# Reshaping a nanobody against an HxlR family regulator

The target, an HxlR family transcriptional regulator from Micromonospora: MSPALRLPVTLADRAACTATDILRRVGEKWSVLILAVLDERPYGFNELDRTIHGLSRRILTRTLRTLESDGLISREQTPERVEYALTDLGRSLLPLVIAVGEWAVEHASDIEQARARMRRPAGSPR

The starting nanobody: QVQLQESGGGLVQAGGSLRLSCAASGSISRYYSMGWYRQAPGKEREQVAGITSRGRTKYADSVKGRFTISRDNDTVYLQMNSLKPEDTAVYYCAAALVVWGIIIEALDYWGQGTQVTVSS

Predicted complex (target, then binder):
């Protein structure tokens, strides 16, 4: 009788929206690279720019703002510089994001083989 | 800043064993992959074995079944069994931040190398 004992659960609906937004955001290459670099220590903007090759300043700025707004990194202004650091939330998320990517790297050849099979004409020799 | 130091190299007869160790002089992120490379005289440096932060290993074909890489936090080991004269080389420890298969080369670390000599 209770809809809450079936699906969907009302709390799950709100959590699912937040979850998909976060997963979309940290599934981006630049987000995960920035989080991983910050795991070691805090970095300034120019340090991050020099450390991650191929990342434009515009994308770096946008990505840092997004990660900060999600609470995954913090921004601190000091008299000498602005620094970015992982928050406790970001540090708790990072190992999960890395694990998903490692799975994808491990299975990349299996995935590519599956993609190639879908492109081949029917009845191709083995 | 952080220095990697290899140990355990030396002279051994063919068929023998050696265990290489590599320790960091400071703290590195737990997400670094670590590995061993070797360079024989007159040859290009080649990766011998690697181990990711989550423990996945990779080996060069020439050493599969004979060498085993393992790690304990910031220390990585290479157990080398059934050694052959062809394994003679300087062995280098390396650590690199590898994220989704992407190496952030500005943050890699290399050791000074340790000599392994296998006599026939």
């Amino acid at each position: 009788m209770s809809p809450a004992l079936r699906l969907p659960v009302t709390l799950a609906d709100r959590a699912a929206c937040t979850a998909t937004d976060i997963l979309r955001r940290v599934g981006e290459k630049w987000s995960v690279l920035i989080l991983a670099v910050l795991d070691e220590r805090p970095y300034g903007f120019n340090e991050l720019d020099r450390t991650i090759h191929g990342l434009s300043r515009r994308i770096l700025t946008r990505t840092l703002r997004t990660l900060e707004s999600d609470g995954l990194i913090s921004r601190e202004q000091t008299p000498e510089r602005v620094e970015y650091a992982l928050t406790d939330l970001g540090r708790s998320l990072l190992p999960l994001v890395i694990a998903v990517g490692e799975w994808a790297v491990e299975h990349a050849s299996d995935i590519e083989q599956a993609r190639a099979r879908m492109r081949r004409p029917a009845g191709s020799p083995r | 800043q952080v220095q990697l130091q290899e140990s355990g190299g030396g002279l051994v007869q063919a068929g023998g064993s050696l265990r290489l160790s590599c320790a960091a002089s400071g703290s590195i992120s737990r997400y670094y992959s670590m590995g061993w490379y070797r360079q024989a005289p007159g040859k290009e440096r080649e990766q011998v074995a690697g181990i990711t932060s989550r423990g996945r290993t990779k080996y060069a074909d020439s050493v599969k079944g004979r060498f085993t890489i393992s790690r304990d936090n910031d220390t990585v080991y290479l157990q080398m069994n059934s050694l052959k004269p062809e394994d003679t080389a300087v062995y280098y420890c390396a650590a690199a931040l590898v994220v989704w298969g992407i190496i952030i080369e500005a943050l890699d670390y290399w050791g000074q190398g340790t000599q392994v000599t296998v006599s026939s």

The target's site is mostly helical, with nonpolar Val32, Leu33, Ala36, Val37, Val97 and Ile98 alongside acidic Asp39 and Glu40. The nanobody's CDR3 covers much of the nonpolar surface and reaches target Thr51, while CDR1 meets those acids.

All structures and effects described here come from computation, not measurement. Every replacement is in the nanobody, which is numbered sequentially rather than by an antibody scheme.

## Val99 to Trp

Would tryptophan in place of Val99 raise or lower predicted binding? Lower it, most likely. This CDR3 valine rests against target Val32 and Leu33, and the candidate has no reliable pose. The much larger ring probably lacks room.

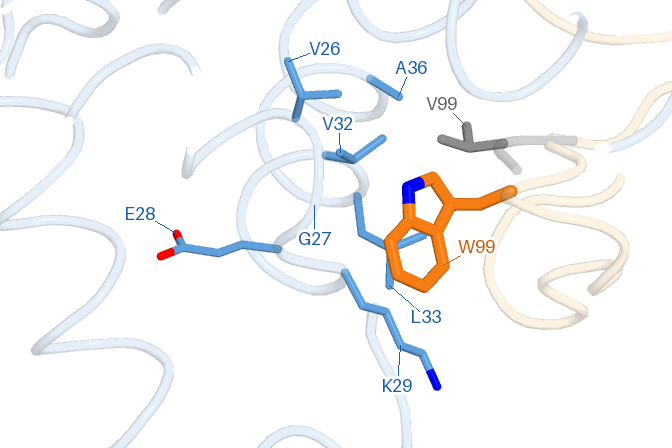
Tryptophan replaces Val99 near target Val32 and Leu33, with the old side chain gray, the new orange and the target blue. Throughout, dashed lines are the polar contacts of just the one model drawn; the discussion ignores those that don't recur across predictions.

## Tyr31 to Glu, Tyr109 to Met

Do glutamate in place of Tyr31 and methionine in place of Tyr109 tighten or loosen the modelled complex? They loosen it, leaving the pose uncertain. Tyr31, in CDR1, lies against target Asp39, Leu94, Pro95 and Ile98, where an acid may be repelled. Methionine, in CDR3, cannot reproduce Tyr109's hydrogen bond to target Glu40. Either could matter.

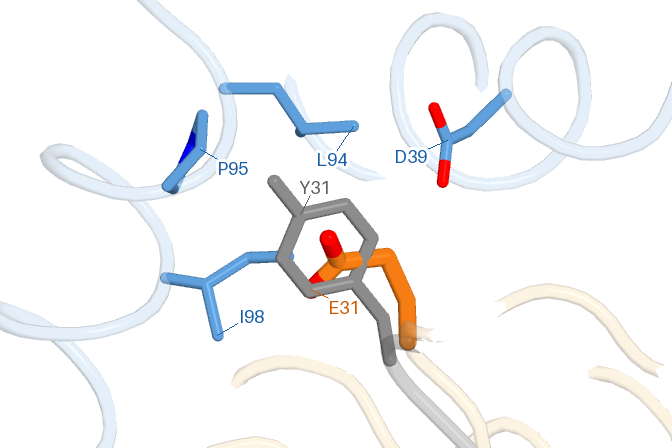
Glutamate replaces Tyr31 near target Asp39 and Ile98.

## Leu97 to Phe, Ile104 to Val

With phenylalanine in place of Leu97 and valine in place of Ile104, does predicted binding outperform the best design so far? Yes, and both carry forward. The ring keeps leucine's contacts with target Ala36 and Val37 and extends to Glu40, while valine still meets Thr51. In CDR1, Ser29 takes over from Tyr32 in hydrogen bonding to target Glu40, and Tyr31 takes over at Asp39. Broader packing may help, but neither replacement is tested alone.

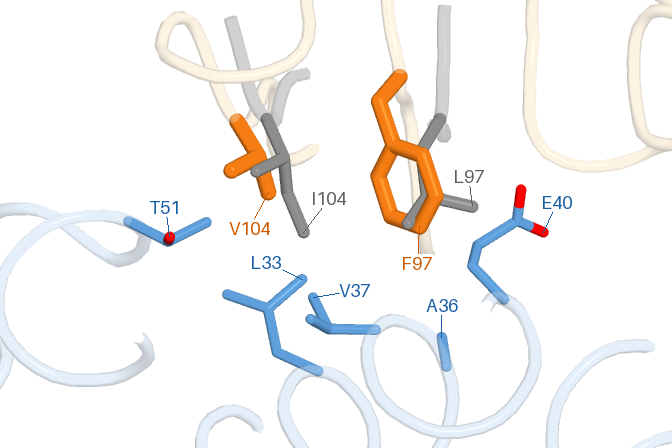
Phenylalanine replaces Leu97 and valine Ile104, near target Ala36, Val37 and Thr51.

## Ser29 to Glu, Gly101 to Ser

How should we class glutamate in place of Ser29 with serine in place of Gly101? As strongly affinity-reducing in the model, with no settled pose. Ser29 hydrogen bonds to target Glu40, which would presumably repel glutamate. The nanobody's Gly101 only grazes target Val105, but its flexibility may serve CDR3.

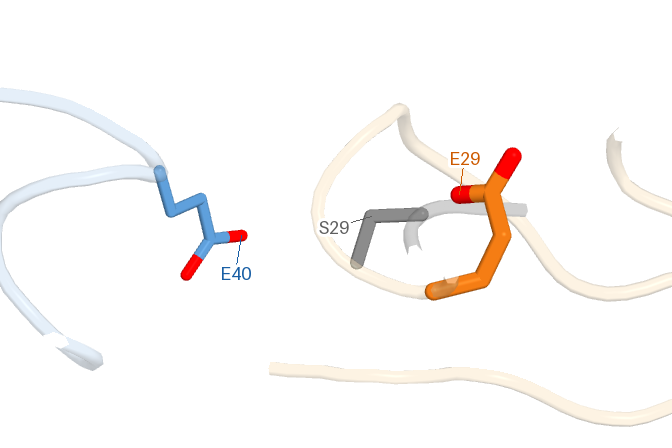
Glutamate replaces Ser29 near target Glu40.

## Arg30 to Ser, Tyr31 to Asn

Do serine in place of Arg30 and asparagine in place of Tyr31 gain or lose predicted affinity? They lose a great deal, and placement becomes unreliable. Serine cannot form Arg30's salt bridge with target Asp39, and asparagine lacks the ring that covers target Ala36 and Ile98.

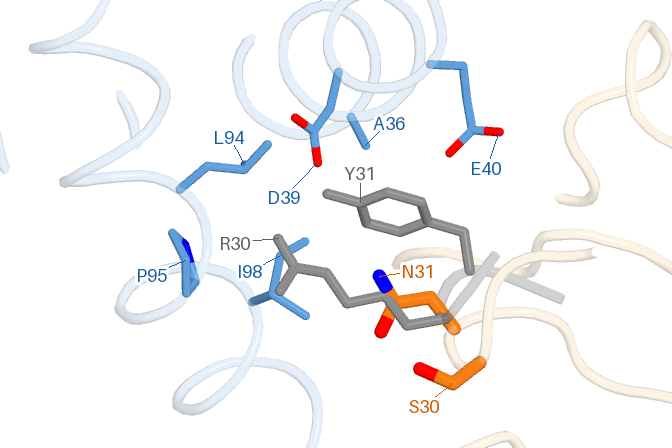
Ser30 and Asn31, laid onto the earlier pose, appear near target Asp39 and Ile98.

## Arg56 to Lys, Leu107 to Ile

Should lysine in place of Arg56 and isoleucine in place of Leu107 raise or lower expected binding? Lower it sharply, with no dependable pose. Arg56, in CDR2, touches target Glu106, and Leu107, in CDR3, touches Thr51. These contacts do not explain such a drop from conservative replacements.

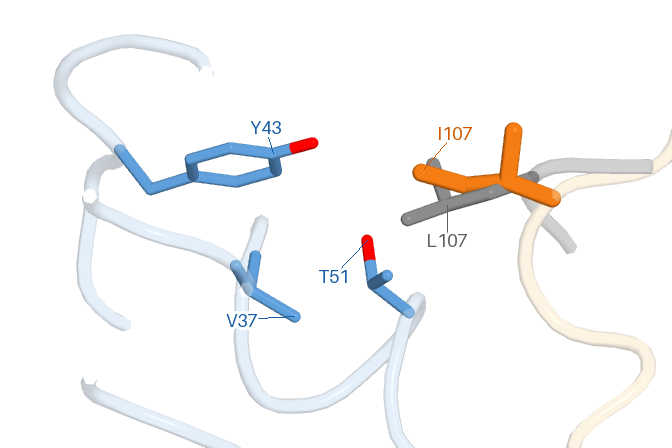
Isoleucine replaces Leu107 near target Thr51, laid onto the earlier pose.

## Tyr31 to Leu, Trp100 to Phe

Do leucine in place of Tyr31 and phenylalanine in place of Trp100 tighten the computed complex? They loosen it greatly, and its arrangement is doubtful. Trp100, in CDR3, spans target Gly27, Val32, Val97 and Gly101 and hydrogen bonds to Val97's backbone. Phenylalanine is smaller and has no ring NH, though losing Tyr31's ring could also be responsible.

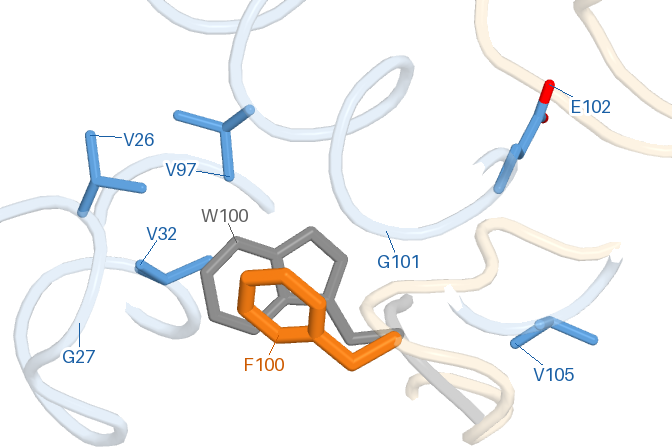
Phenylalanine replaces Trp100 near target Gly27, Val32 and Val97.

## Tyr31 to Phe

Is phenylalanine in place of Tyr31 predicted to outperform the best design so far? No, they perform about alike, and tyrosine stays. The hydrogen bond to target Asp39 goes, but the ring still meets Ala36, Asp39 and Ile98 and adds Leu94. The ring seems more important than the hydroxyl.

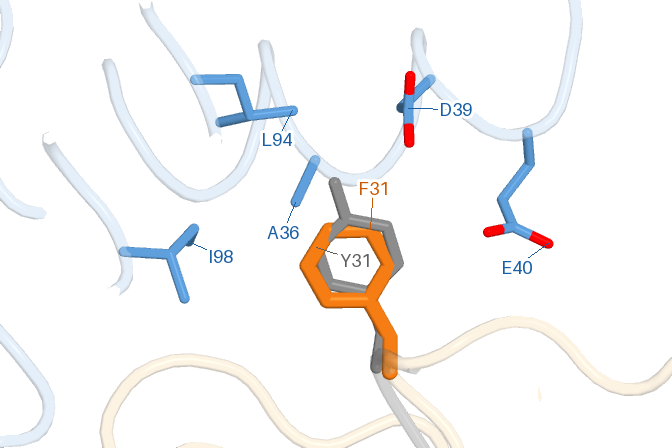
Phenylalanine replaces Tyr31 near target Ala36, Asp39, Leu94 and Ile98.

## Phe97 to Ala

Is alanine in place of Phe97 affinity-enhancing, affinity-reducing or neutral? Strongly affinity-reducing, by prediction, with no trustworthy pose. A methyl group probably cannot cover target Ala36, Val37 and Glu40 as the ring does.

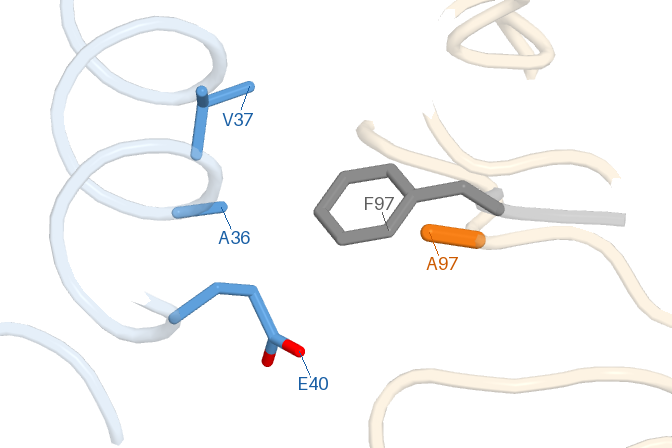
Alanine replaces Phe97 near target Ala36, Val37 and Glu40, laid onto the earlier pose.

## Tyr31 to Val, Trp100 to Leu

With valine in place of Tyr31 and leucine in place of Trp100, is modelled affinity gained or lost? Much is lost, and no clear pose emerges. Both remain nonpolar, but may be too small to replace the rings over target Ile98 and Val97, respectively. Their separate effects are unknown.

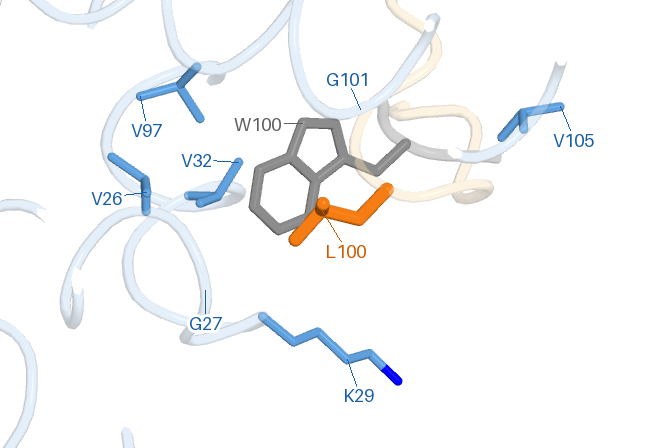
Leucine replaces Trp100 near target Val32 and Val97.

## Arg56 to Lys, Val104 to Phe

Would lysine in place of Arg56 and phenylalanine in place of Val104 raise or lower predicted binding? Lower it greatly, leaving the geometry unresolved. A ring may crowd the spot where valine meets target Thr51, but Lys56 has now appeared in two poor candidates and could contribute.

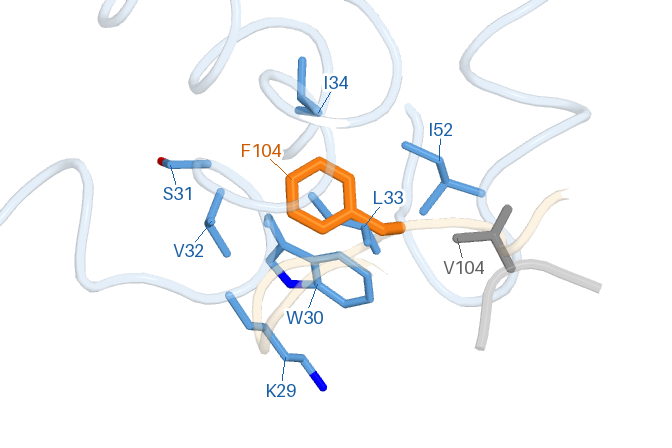
Phenylalanine replaces Val104 near target Leu33 and Ile52, laid onto the earlier pose.

## Tyr32 to Arg, Leu107 to Thr

Do arginine in place of Tyr32 and threonine in place of Leu107 tighten or loosen the modelled complex? Neither appreciably, and they are not kept. Arginine turns a faint contact with target Glu40 into a salt bridge, while threonine only brushes target Tyr43 and Thr51. Ser29 replaces Tyr31 as hydrogen-bond partner to target Asp39. Gains and losses may cancel.

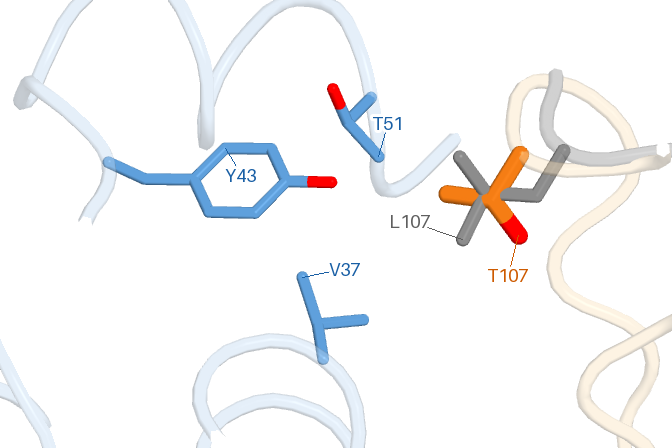
Threonine replaces Leu107 near target Tyr43 and Thr51.

## Arg30 to Val, Phe97 to Ile

Does predicted binding with valine in place of Arg30 and isoleucine in place of Phe97 outperform the best design so far? No, it falls far short, without a convincing pose. Valine offers target Asp39 no charge, and branched isoleucine may fit Ala36 and Val37 less well than a ring.

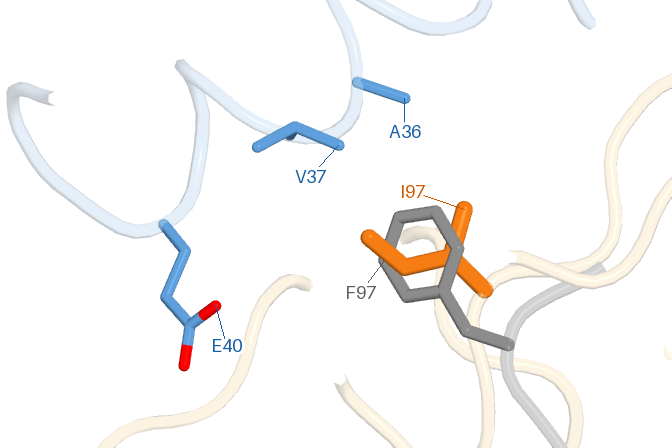
Isoleucine replaces Phe97 near target Ala36, Val37 and Glu40.

## Val98 to Ser

How does the model class serine in place of Val98? As affinity-enhancing, so it carries forward. Neither side chain steadily touches the target, but nearby Trp100 now packs against target Ile98 and hydrogen bonds to its backbone. Serine may act indirectly, letting CDR3 settle differently.

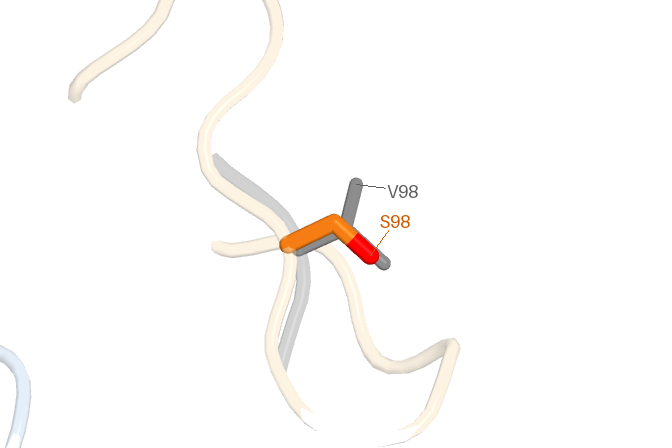
Serine replaces Val98, with no target residue close enough to draw.

## Ala106 to Gly, Asp108 to Ser

Do glycine in place of Ala106 and serine in place of Asp108 gain or lose predicted affinity? They gain, and both are kept. Where alanine packed against target Thr51, glycine forms a backbone-to-backbone hydrogen bond. The nanobody's Val104 adds target Ile52, and its Glu105 hydrogen bonds to target His53. Losing the methyl may let CDR3 approach more closely, although position 108, without steady contact before or after, could contribute.

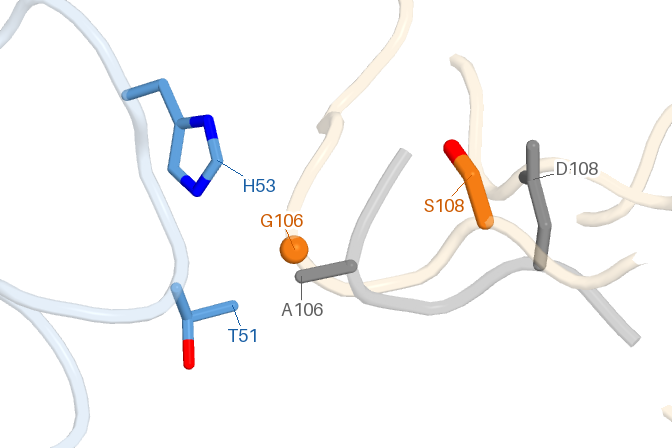
Glycine replaces Ala106 and serine Asp108, with target Thr51 and His53 drawn.

## Tyr31 to Ser, Leu107 to Pro

Would serine in place of Tyr31 and proline in place of Leu107 be expected to raise binding? They most likely lower it steeply, and the pose is indeterminate. Serine lacks the ring covering target Ala36 and Ile98, and proline may distort the backbone beside Thr51.

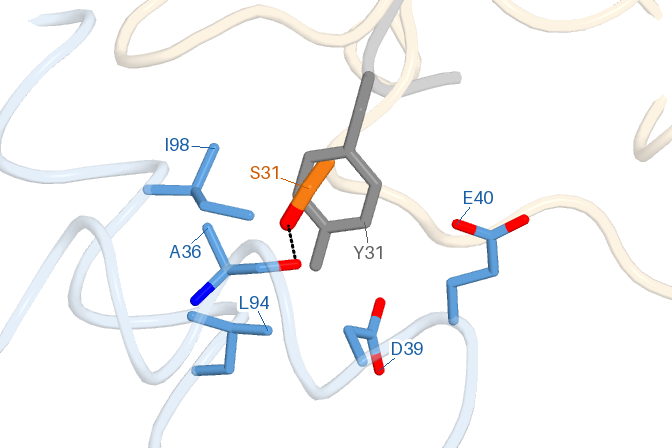
Serine replaces Tyr31 near target Ala36, Asp39 and Ile98.

## Tyr31 to Val, Tyr32 to Arg

Do valine in place of Tyr31 and arginine in place of Tyr32 tighten or loosen the computed complex? They loosen it greatly. Valine holds no steady contact, Arg32 pairs with target Glu102, and Arg30 with Glu40. Ser29 loses target Glu40 and Leu107 loses Thr51. Since Arg32 was tolerated earlier, the missing ring is the likelier cause of this shift.

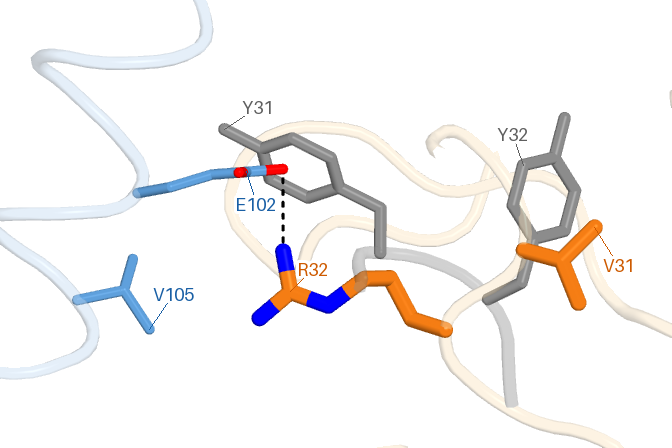
Val31 and Arg32 appear with target Glu102 and Val105, the old nanobody laid onto the new pose.

## Arg56 to Gly, Leu107 to Thr

Are glycine in place of Arg56 and threonine in place of Leu107 predicted to outperform the best design so far? No, they underperform badly. Arginine's light touch on target Val105 and Glu106 disappears, and threonine scarcely reaches Thr51. Thr107 was tolerated in another background, which casts suspicion on Gly56, but these small contact changes leave the drop unexplained.

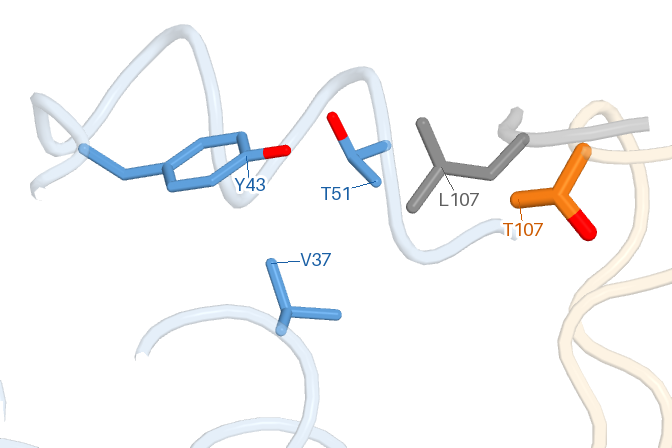
Threonine replaces Leu107 near target Val37, Tyr43 and Thr51.

## The resulting design

The best design overall carries Phe97, Ser98, Val104, Gly106 and Ser108: QVQLQESGGGLVQAGGSLRLSCAASGSISRYYSMGWYRQAPGKEREQVAGITSRGRTKYADSVKGRFTISRDNDTVYLQMNSLKPEDTAVYYCAAAFSVWGIIVEGLSYWGQGTQVTVSS

It is predicted to bind far better than the start, with moderate confidence in its interface.

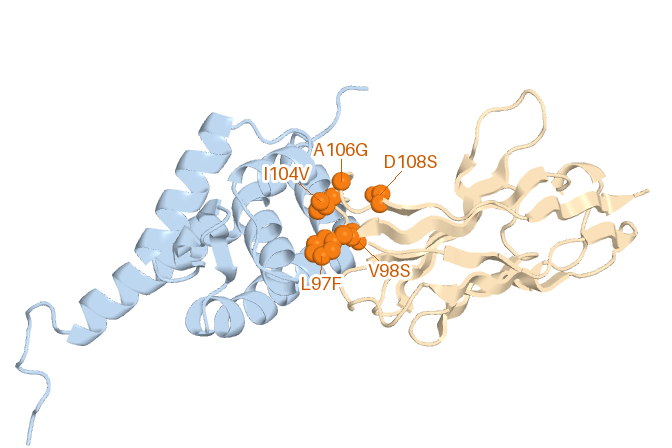
The whole complex shows the target pale blue, the nanobody pale orange and changed side chains as orange spheres.

## What the target wants

The predictions favor rings at three nanobody positions: tyrosine or phenylalanine at 31 over target Ala36 and Ile98, phenylalanine at 97 over Ala36 and Val37, and tryptophan at 100, packing near Val32 and bonding to Ile98's backbone. Between them, nonpolar Val99 and Ile102 cover target Leu33.

Near target Thr51 through His53, they favor the nanobody's compact Val104, hydrogen-bonding Glu105, Gly106 with its accessible backbone, and Leu107. Serine suits position 98, apparently indirectly.

They disfavor bulk at 99 and alanine at 97. Less certainly, because those replacements came in pairs, they argue against acids facing target Asp39 and Glu40, nonaromatic residues at 31, smaller residues at 100, a ring at 104, and giving up Arg30 or Arg56.